Client: How does a binder grip a site where greasy side chains lie among charged ones and exposed loop backbone? That is the problem posed by this bacterial 6-carboxy-5,6,7,8-tetrahydropterin synthase.

The target sequence is: MKRLYTISTEVHFSASHSLRGYDGGCARVHGHNWVLRVYYEFTSLDSSGLTIDYGLLKEMVEKVIMPVFDHRHINDIEPFDRINPTSENIAAEIFRMCKENISFPNGELMVVELWETPTDMVRYSEEEE

The starting nanobody is: QLQLVESGGGLVQAGGSMRLSCAASGSVDGYVMGWHRQAPGKQRELVAAIWDGYTFYDDSVKGRFTISRDNTKNTVYLQMNSLKVEDTAVYYCARYDYSGGQSTKYWGQGTQVTVSS

The predicted pose of the binder on its target:
């Protein structure tokens, strides 16, 4: 029997964006308090019975995400200077950033959930072929 | 109450090496131990961590810094090689404690590292 452990942590950032090609009069900038939740799947535990300390995981994710997005206008951040900063595209970019910058021998990023508002979210994952 | 005492900081020329030590008044085995640093005018940032058989290094120090520990002496080390002026900071040792659904940290008082060109 193979045991799998999925853990998650939340990171919060405040950022604005506007969607190109959308007619709301002048280009209207919208600010949100975004909630990012990341899910990592681990295949083993350390000697203390933990996958990884949640605080450490949160710090790793924050180091990747906060300098890029927090207190920023997302339209000014690559690739969003060319791609519409929809929740879908932002979630996909966050997934790429976390996957490229955070790795574990016994763990893998599975899912990113991004909440634009307290009730509206996108879940992004990638399927191996 | 846990106390963490950093030592080994000082002045070093760019390209040089230095080893920091963190003596804990309690166990380091079974905990995540980390080194953070705070450069003038910047926020404290994670530099390296060690837990069980795993390590983490920030990209800015990867290949130059090595974290290690001696569980019998309750001491954590940071070996810093190929030092750069931008490594100048106060370096803090931390023990991560997970309790009651929260992860918190105990901090040392810090040791100054100054890299001169």
């Amino acid at each position: 029997m193979k045991r799998l452990y999925t853990i998650s942590t939340e990171v919060h950032f405040s950022a604005s964006h506007s969607l190109r090609g959308y007619d709301g009069g002048c280009a209207r900038v919208h600010g949100h308090n975004w909630v990012l939740r990341v899910y990592y799947e681990f295949t083993s535990l350390d000697s203390s019975g933990l996958t990884i300390d949640y605080g450490l995981l949160k710090e790793m994710v924050e180091k990747v995400i906060m300098p890029v997005f927090d207190h920023r206008h997302i339209n000014d951040i690559e690739p969003f200077d060319r791609i519409n900063p929809t929740s879908e595209n932002i979630a996909a970019e966050i997934f790429r950033m976390c996957k490229e910058n955070i790795s574990f021998p016994n763990g893998e990023l599975m899912v990113v959930e991004l909440w634009e508002t307290p009730t509206d979210m996108v879940r992004y994952s990638e399927e191996e072929e | 109450q846990l106390q963490l005492v950093e030592s080994g900081g000082g002045l070093v020329q760019a390209g040089g090496s230095m080893r920091l030590s963190c003596a804990a008044s309690g166990s380091v085995d079974g905990y995540v131990m980390g080194w953070h640093r705070q450069a003038p005018g910047k926020q404290r940032e994670l530099v390296a961590a060690i837990w069980d058989g795993y390590t983490f290094y920030d990209d800015s120090v990867k290949g130059r810094f090595t974290i290690s520990r001696d569980n019998t002496k309750n001491t954590v080390y940071l070996q810093m090689n190929s030092l750069k002026v931008e490594d100048t900071a106060v370096y803090y040792c931390a023990r991560y404690d997970y309790s009651g659904g929260q992860s918190t940290k105990y901090w040392g008082q810090g040791t100054q590292v100054t890299v001169s060109s």

Consultant: It has to cover the hydrocarbon while leaving polar groups a partner or access to water. All structures and binding effects here are computed, not measured, and may be mistaken. Numbering runs sequentially along each chain, without an antibody scheme. Each round modifies the incumbent, the best design so far.

Client: Does W51Y, in the binder's CDR2, disrupt association with the target?

Consultant: Yes, predicted association is severely disrupted. The tryptophan lies against target I52, L56, M60 and F104, and with tyrosine no reliable binding arrangement emerges. The smaller ring may cover that hydrophobic patch poorly.

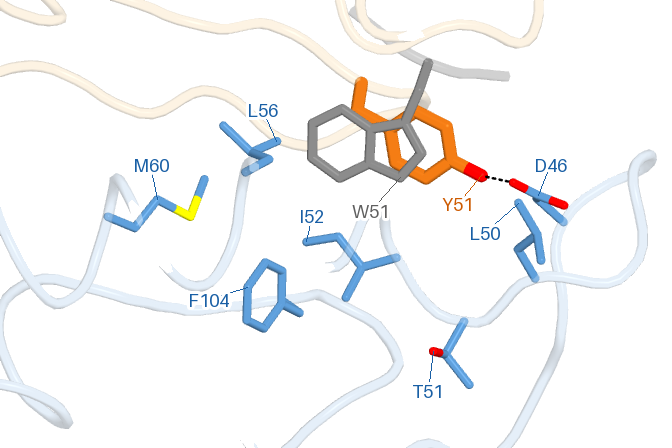
W51Y, with the old side chain gray, the new one orange, and target residues including I52, L56, M60 and F104 blue. Throughout, dashed lines are the polar contacts of just the one model drawn; a bond that most other predictions lack is treated as absent in the text.

Client: How does Y54F, also in CDR2, stack up against the incumbent?

Consultant: Roughly level in the predictions, so it is not adopted. Both rings rest on target P105, and phenylalanine also reaches N106. The hydroxyl seems dispensable in this setting.

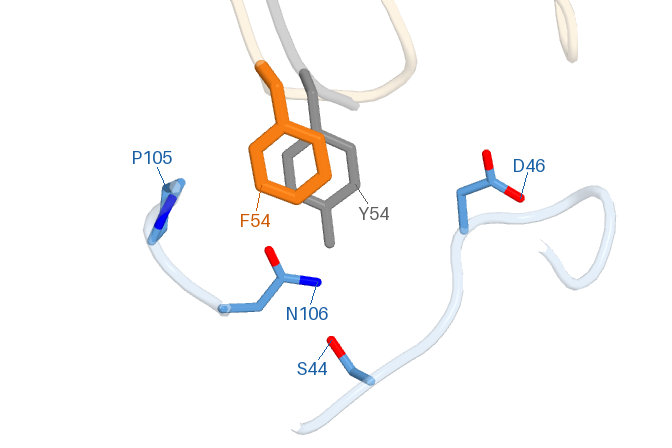
Y54F beside target P105 and N106.

Client: Would Y54T outcompete the incumbent for the target?

Consultant: Plausibly not; they are modelled as evenly matched. Threonine still touches target P105, suggesting that the ring adds little in the starting design, which remains the incumbent.

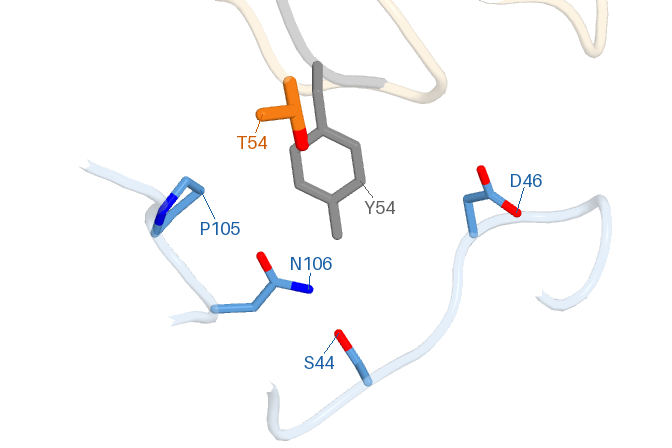
Y54T with target S44, D46, P105 and N106.

Client: True or false: W51Q with F56Y, both in CDR2, would outperform the incumbent.

Consultant: True, the pair is predicted to bind better, and both swaps carry forward. Glutamine gives up most of tryptophan's hydrophobic contacts, keeping target I52, but hydrogen bonds to target D46 and the backbone of T51 and D53. Binder Y56 sits on target M60 as phenylalanine does.

Meanwhile, binder Y54 gains contact with target I52 and F104, plus a hydrogen bond to the backbone of target S103. Removing the bulky tryptophan may let it settle in, though neither swap can take the credit alone.

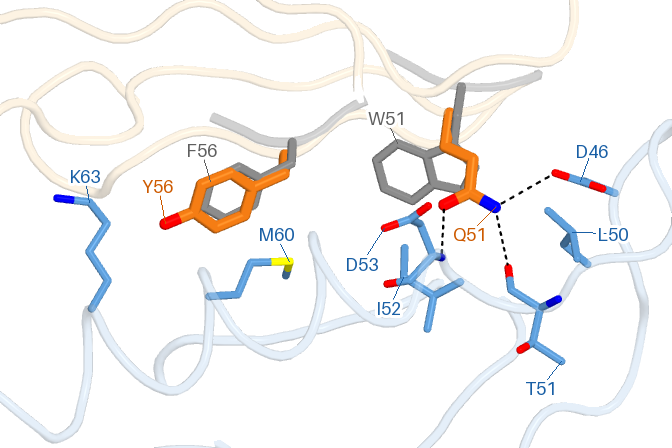
W51Q and F56Y with target D46, T51, I52, D53 and M60.

Client: Does D58Q, further along CDR2, disrupt association?

Consultant: Yes, the predicted loss is large. Aspartate forms a salt bridge with target K63, and the neutral amide leaves the binder without a dependable placement. That charge pair probably helps anchor the complex.

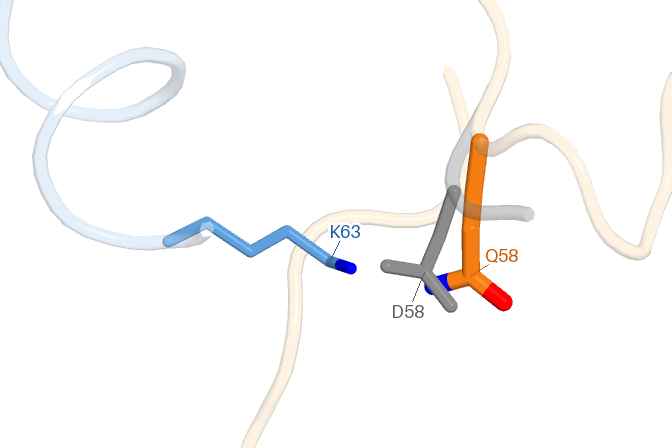
D58Q beside target K63.

Client: How does Y96F, in CDR3, compare on binding?

Consultant: It is predicted to come out ahead and becomes the incumbent. The ring stays against target G55 and L56 but loses its hydrogen bond to E59, while binder Y98 picks up target G55. Perhaps the hydroxyl's bond does not repay the cost of shedding water, or it holds the ring at a less useful angle.

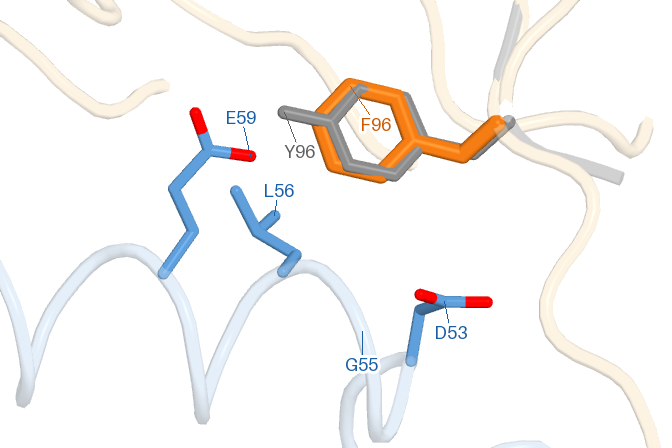
Y96F among target D53, G55, L56 and E59.

Client: Would Y54L combined with the reversal F96Y outcompete the incumbent?

Consultant: No, it is expected to lose heavily. Leucine retains target F104 and P105 but loses I52 and the bond to the target's S103 backbone. Binder Y96 regains its bond to target E59, and binder Y98 leaves target G55. Both swaps may contribute, since one undoes the previous gain.

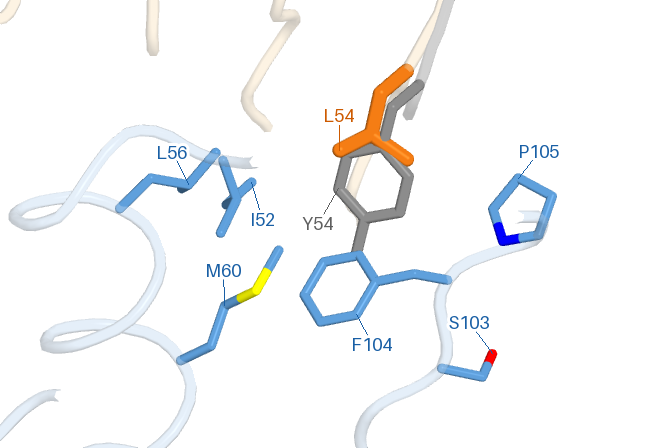
Y54L with target I52, S103, F104 and P105.

Client: True or false: Y56V with D58M would bind better than the incumbent.

Consultant: False, it is predicted to bind far worse. Valine still meets target M60, but methionine loses the salt bridge to target K63 and finds no lasting partner. The missing charge echoes D58Q, although shrinking position 56 may also cost something.

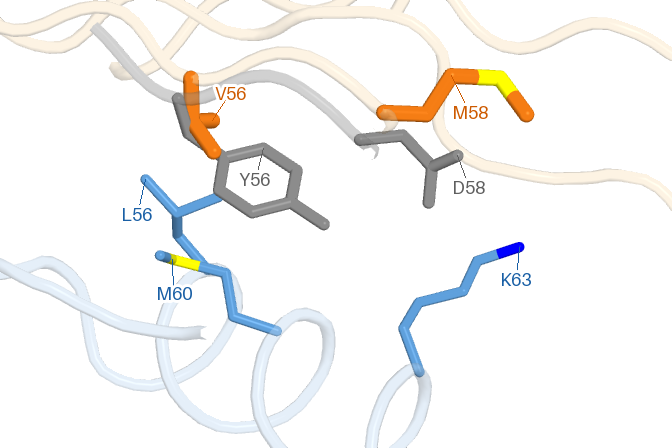
Y56V and D58M near target L56, M60 and K63.

Client: Does Y54D disrupt the binder's association?

Consultant: Yes, severely, according to the predictions. Tyrosine's contacts with target I52, S103, F104 and P105 vanish, and aspartate holds on to nothing. Binder Y56 gains target I52, L56 and F104 without making up the loss. A short, charged group probably prefers water to this greasy patch.

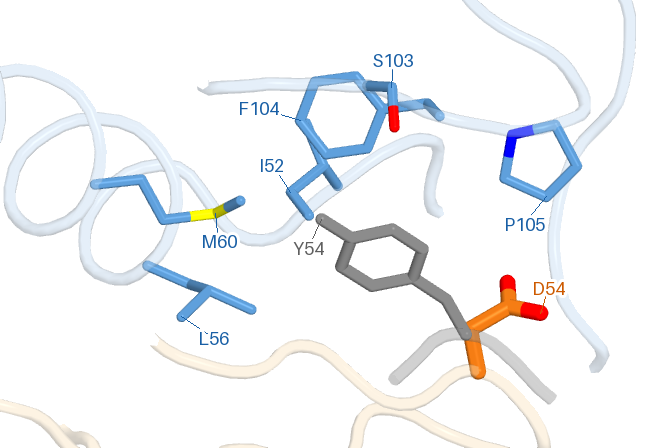
Y54D with target I52, L56, S103, F104 and P105.

Client: How does V32A, in CDR1, stack up?

Consultant: Ahead in predicted binding, so it is kept. Alanine touches target D53 and L56, just as valine does. Nearby, binder F96 gains target D53 and binder S103 hydrogen bonds to the backbone of target G55, while binder Y98 loses its G55 contact. The smaller side chain may let CDR3 seat more comfortably.

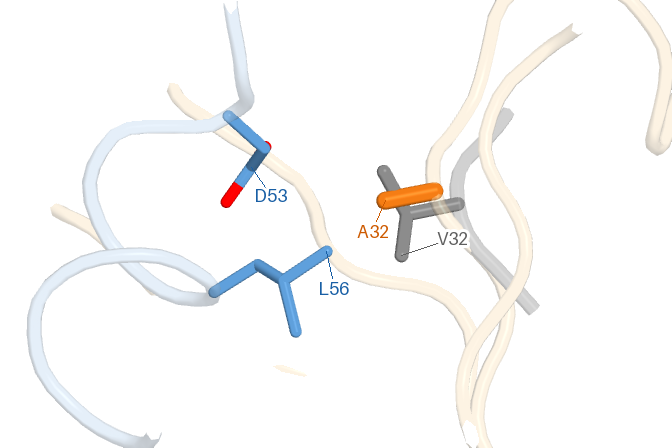
V32A beside target D53 and L56.

Client: Would Y56I outcompete this incumbent?

Consultant: No, it is predicted to lose by a wide margin. Isoleucine keeps the contact with target M60, but two hydrogen bonds disappear elsewhere: binder L46's backbone to target K63, and binder Y54 to the backbone of target S103. A flat ring may support the surrounding interface in a way that a branched chain cannot.

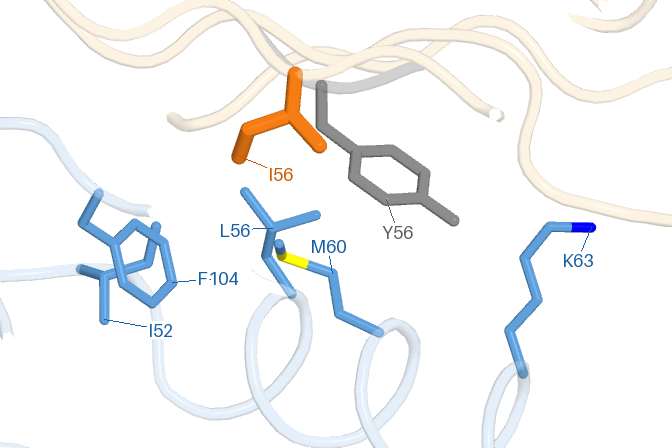
Y56I with target L56, M60 and K63.

Client: True or false: Y56I paired with S103F, in the binder's CDR3, would outperform the incumbent.

Consultant: False, its computed binding falls far short. Phenylalanine trades serine's hydrogen bond for packing against target Y54 and G55, and binder Y54 gains a bond to target N106. Isoleucine still touches target M60, but the two bonds lost with Y56I alone are again missing, and the added ring brings no apparent rescue.

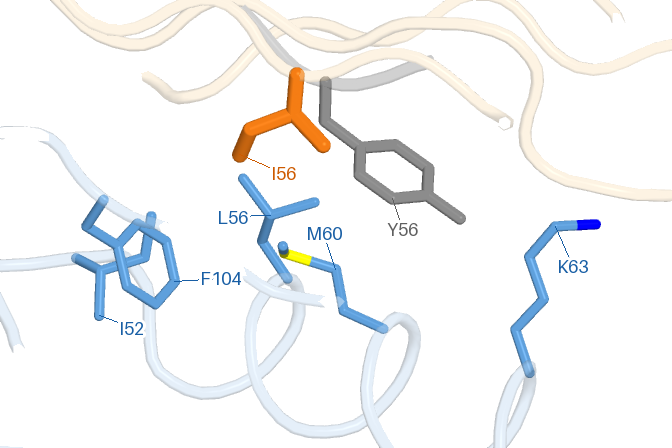
Y56I among target I52, L56, M60, K63 and F104.

Client: Does the binder swap S103Y, by itself, disrupt association?

Consultant: No, predicted association is essentially unaffected, and serine stays. Tyrosine spreads over target Y54, G55 and K58 but gives up the bond to G55's backbone, while binder F96 loses target D53. The gains and losses may cancel.

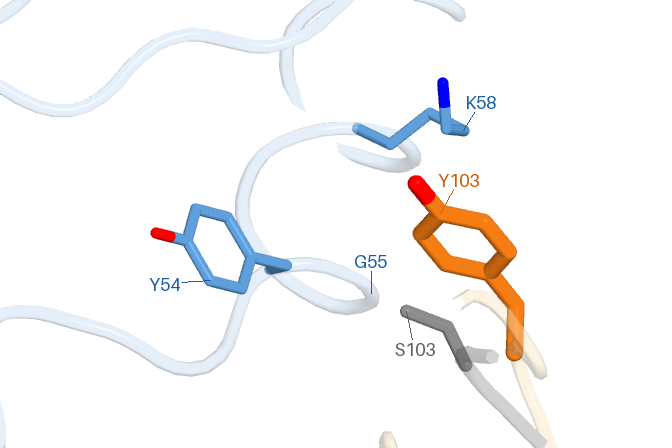
Binder S103Y beside target Y54, G55 and K58.

Client: How does Q51I fare against the incumbent?

Consultant: Far behind in the predictions, with no convincing bound arrangement. Isoleucine's side chain cannot reproduce glutamine's hydrogen bonds to target D46, T51 and D53. Hydrocarbon here could leave those polar groups covered but unpartnered.

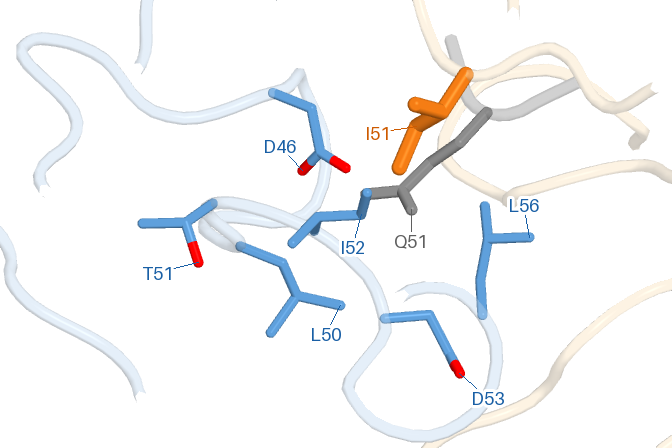
Q51I with target D46, T51, I52 and D53.

Client: Would Y98F, in CDR3, outcompete the incumbent?

Consultant: Probably not; predicted binding is about equal, so tyrosine stays. It leans on target Y54, whereas phenylalanine makes no persistent contact. That interaction appears to contribute little.

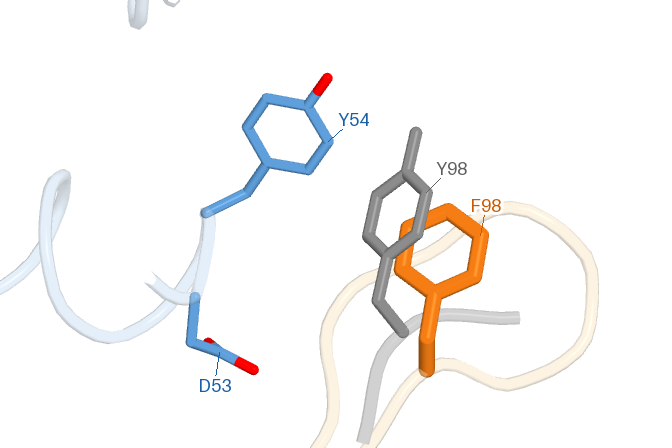
Y98F near target D53 and Y54.

Client: True or false: Q51T would outperform the incumbent.

Consultant: False, it is expected to underperform badly. Threonine only grazes target L56 and makes none of glutamine's hydrogen bonds. Binder Y54 also loses target I52, and a bond gained between binder G30's backbone and target S48 does not compensate. Polarity apparently needs sufficient reach.

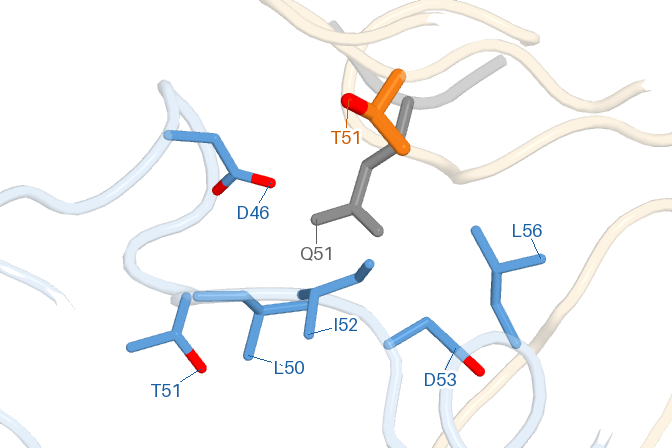
Q51T with target D46, T51, D53 and L56.

Client: Does combining the binder swaps D58E and S103R disrupt association?

Consultant: Yes, predicted binding is weaker. Glutamate preserves the salt bridge to target K63, while arginine rests against target Y54 and forfeits serine's bond to G55. The longer acid, the arginine or both could be responsible; the contacts do not settle it.

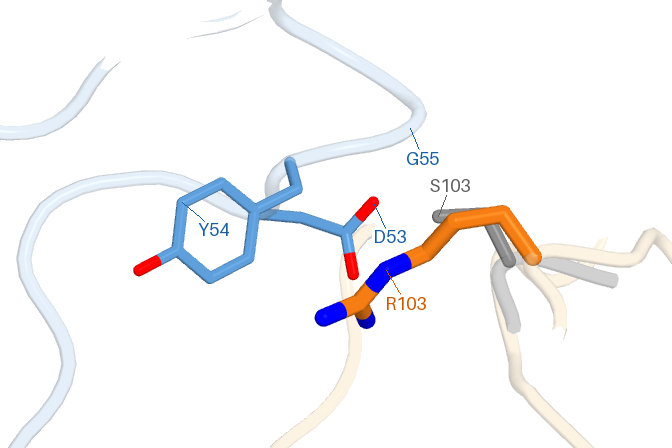
Binder S103R near target D53, Y54 and G55.

Client: How does the binder's Y54V variant stack up?

Consultant: Far behind on predicted binding. Valine keeps only target P105, losing I52, M60, F104 and the bond to the target's S103 backbone. Binder L46 also loses its bond to target K63. Valine seems too short to span the patch.

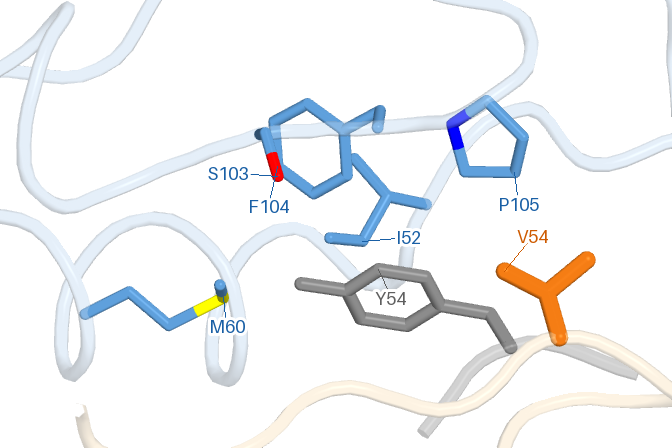
Y54V with target I52, M60, S103, F104 and P105.

Client: Which design comes out best overall?

Consultant: The one carrying V32A, W51Q, F56Y and Y96F. It is predicted to bind far better than the start, and its interface is modelled with confidence.

Its sequence is: QLQLVESGGGLVQAGGSMRLSCAASGSVDGYAMGWHRQAPGKQRELVAAIQDGYTYYDDSVKGRFTISRDNTKNTVYLQMNSLKVEDTAVYYCARFDYSGGQSTKYWGQGTQVTVSS

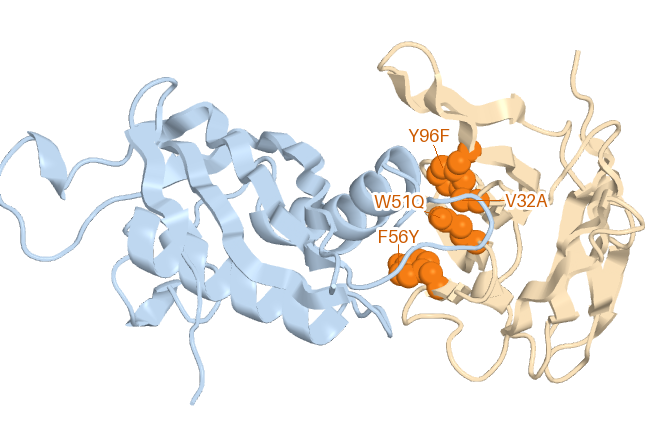
The whole final complex, with the target pale blue, the binder pale orange, and side chains that differ from the start as orange spheres.

Client: So what does this target want from a binder?

Consultant: The predictions favor a CDR2 that combines polar reach with aromatic cover. At binder position 51, glutamine reaches target D46 and the nearby loop backbone. With Q51 and Y56 present, position 54 favors tyrosine, which spans target I52, M60, F104 and P105 and bonds to backbone. That position tolerates threonine in the starting design, so tolerance is worth rechecking when neighbors change. Position 56 favors an aromatic ring over target M60, and position 58 an aspartate facing target K63.

Around target D53 and L56, the preference is for a small alanine at binder position 32 and a ring without a hydroxyl at 96. Binder H36 and K105 pair with target E59, and binder E45 and L46 with target K63, though no swap tests their worth. Binder positions 98 and 103 accept some change without predicted gain.

The changes to avoid are isoleucine or threonine in place of Q51, smaller or charged replacements for an engaged binder Y54, a branched aliphatic chain at 56, and loss of the negative charge at 58.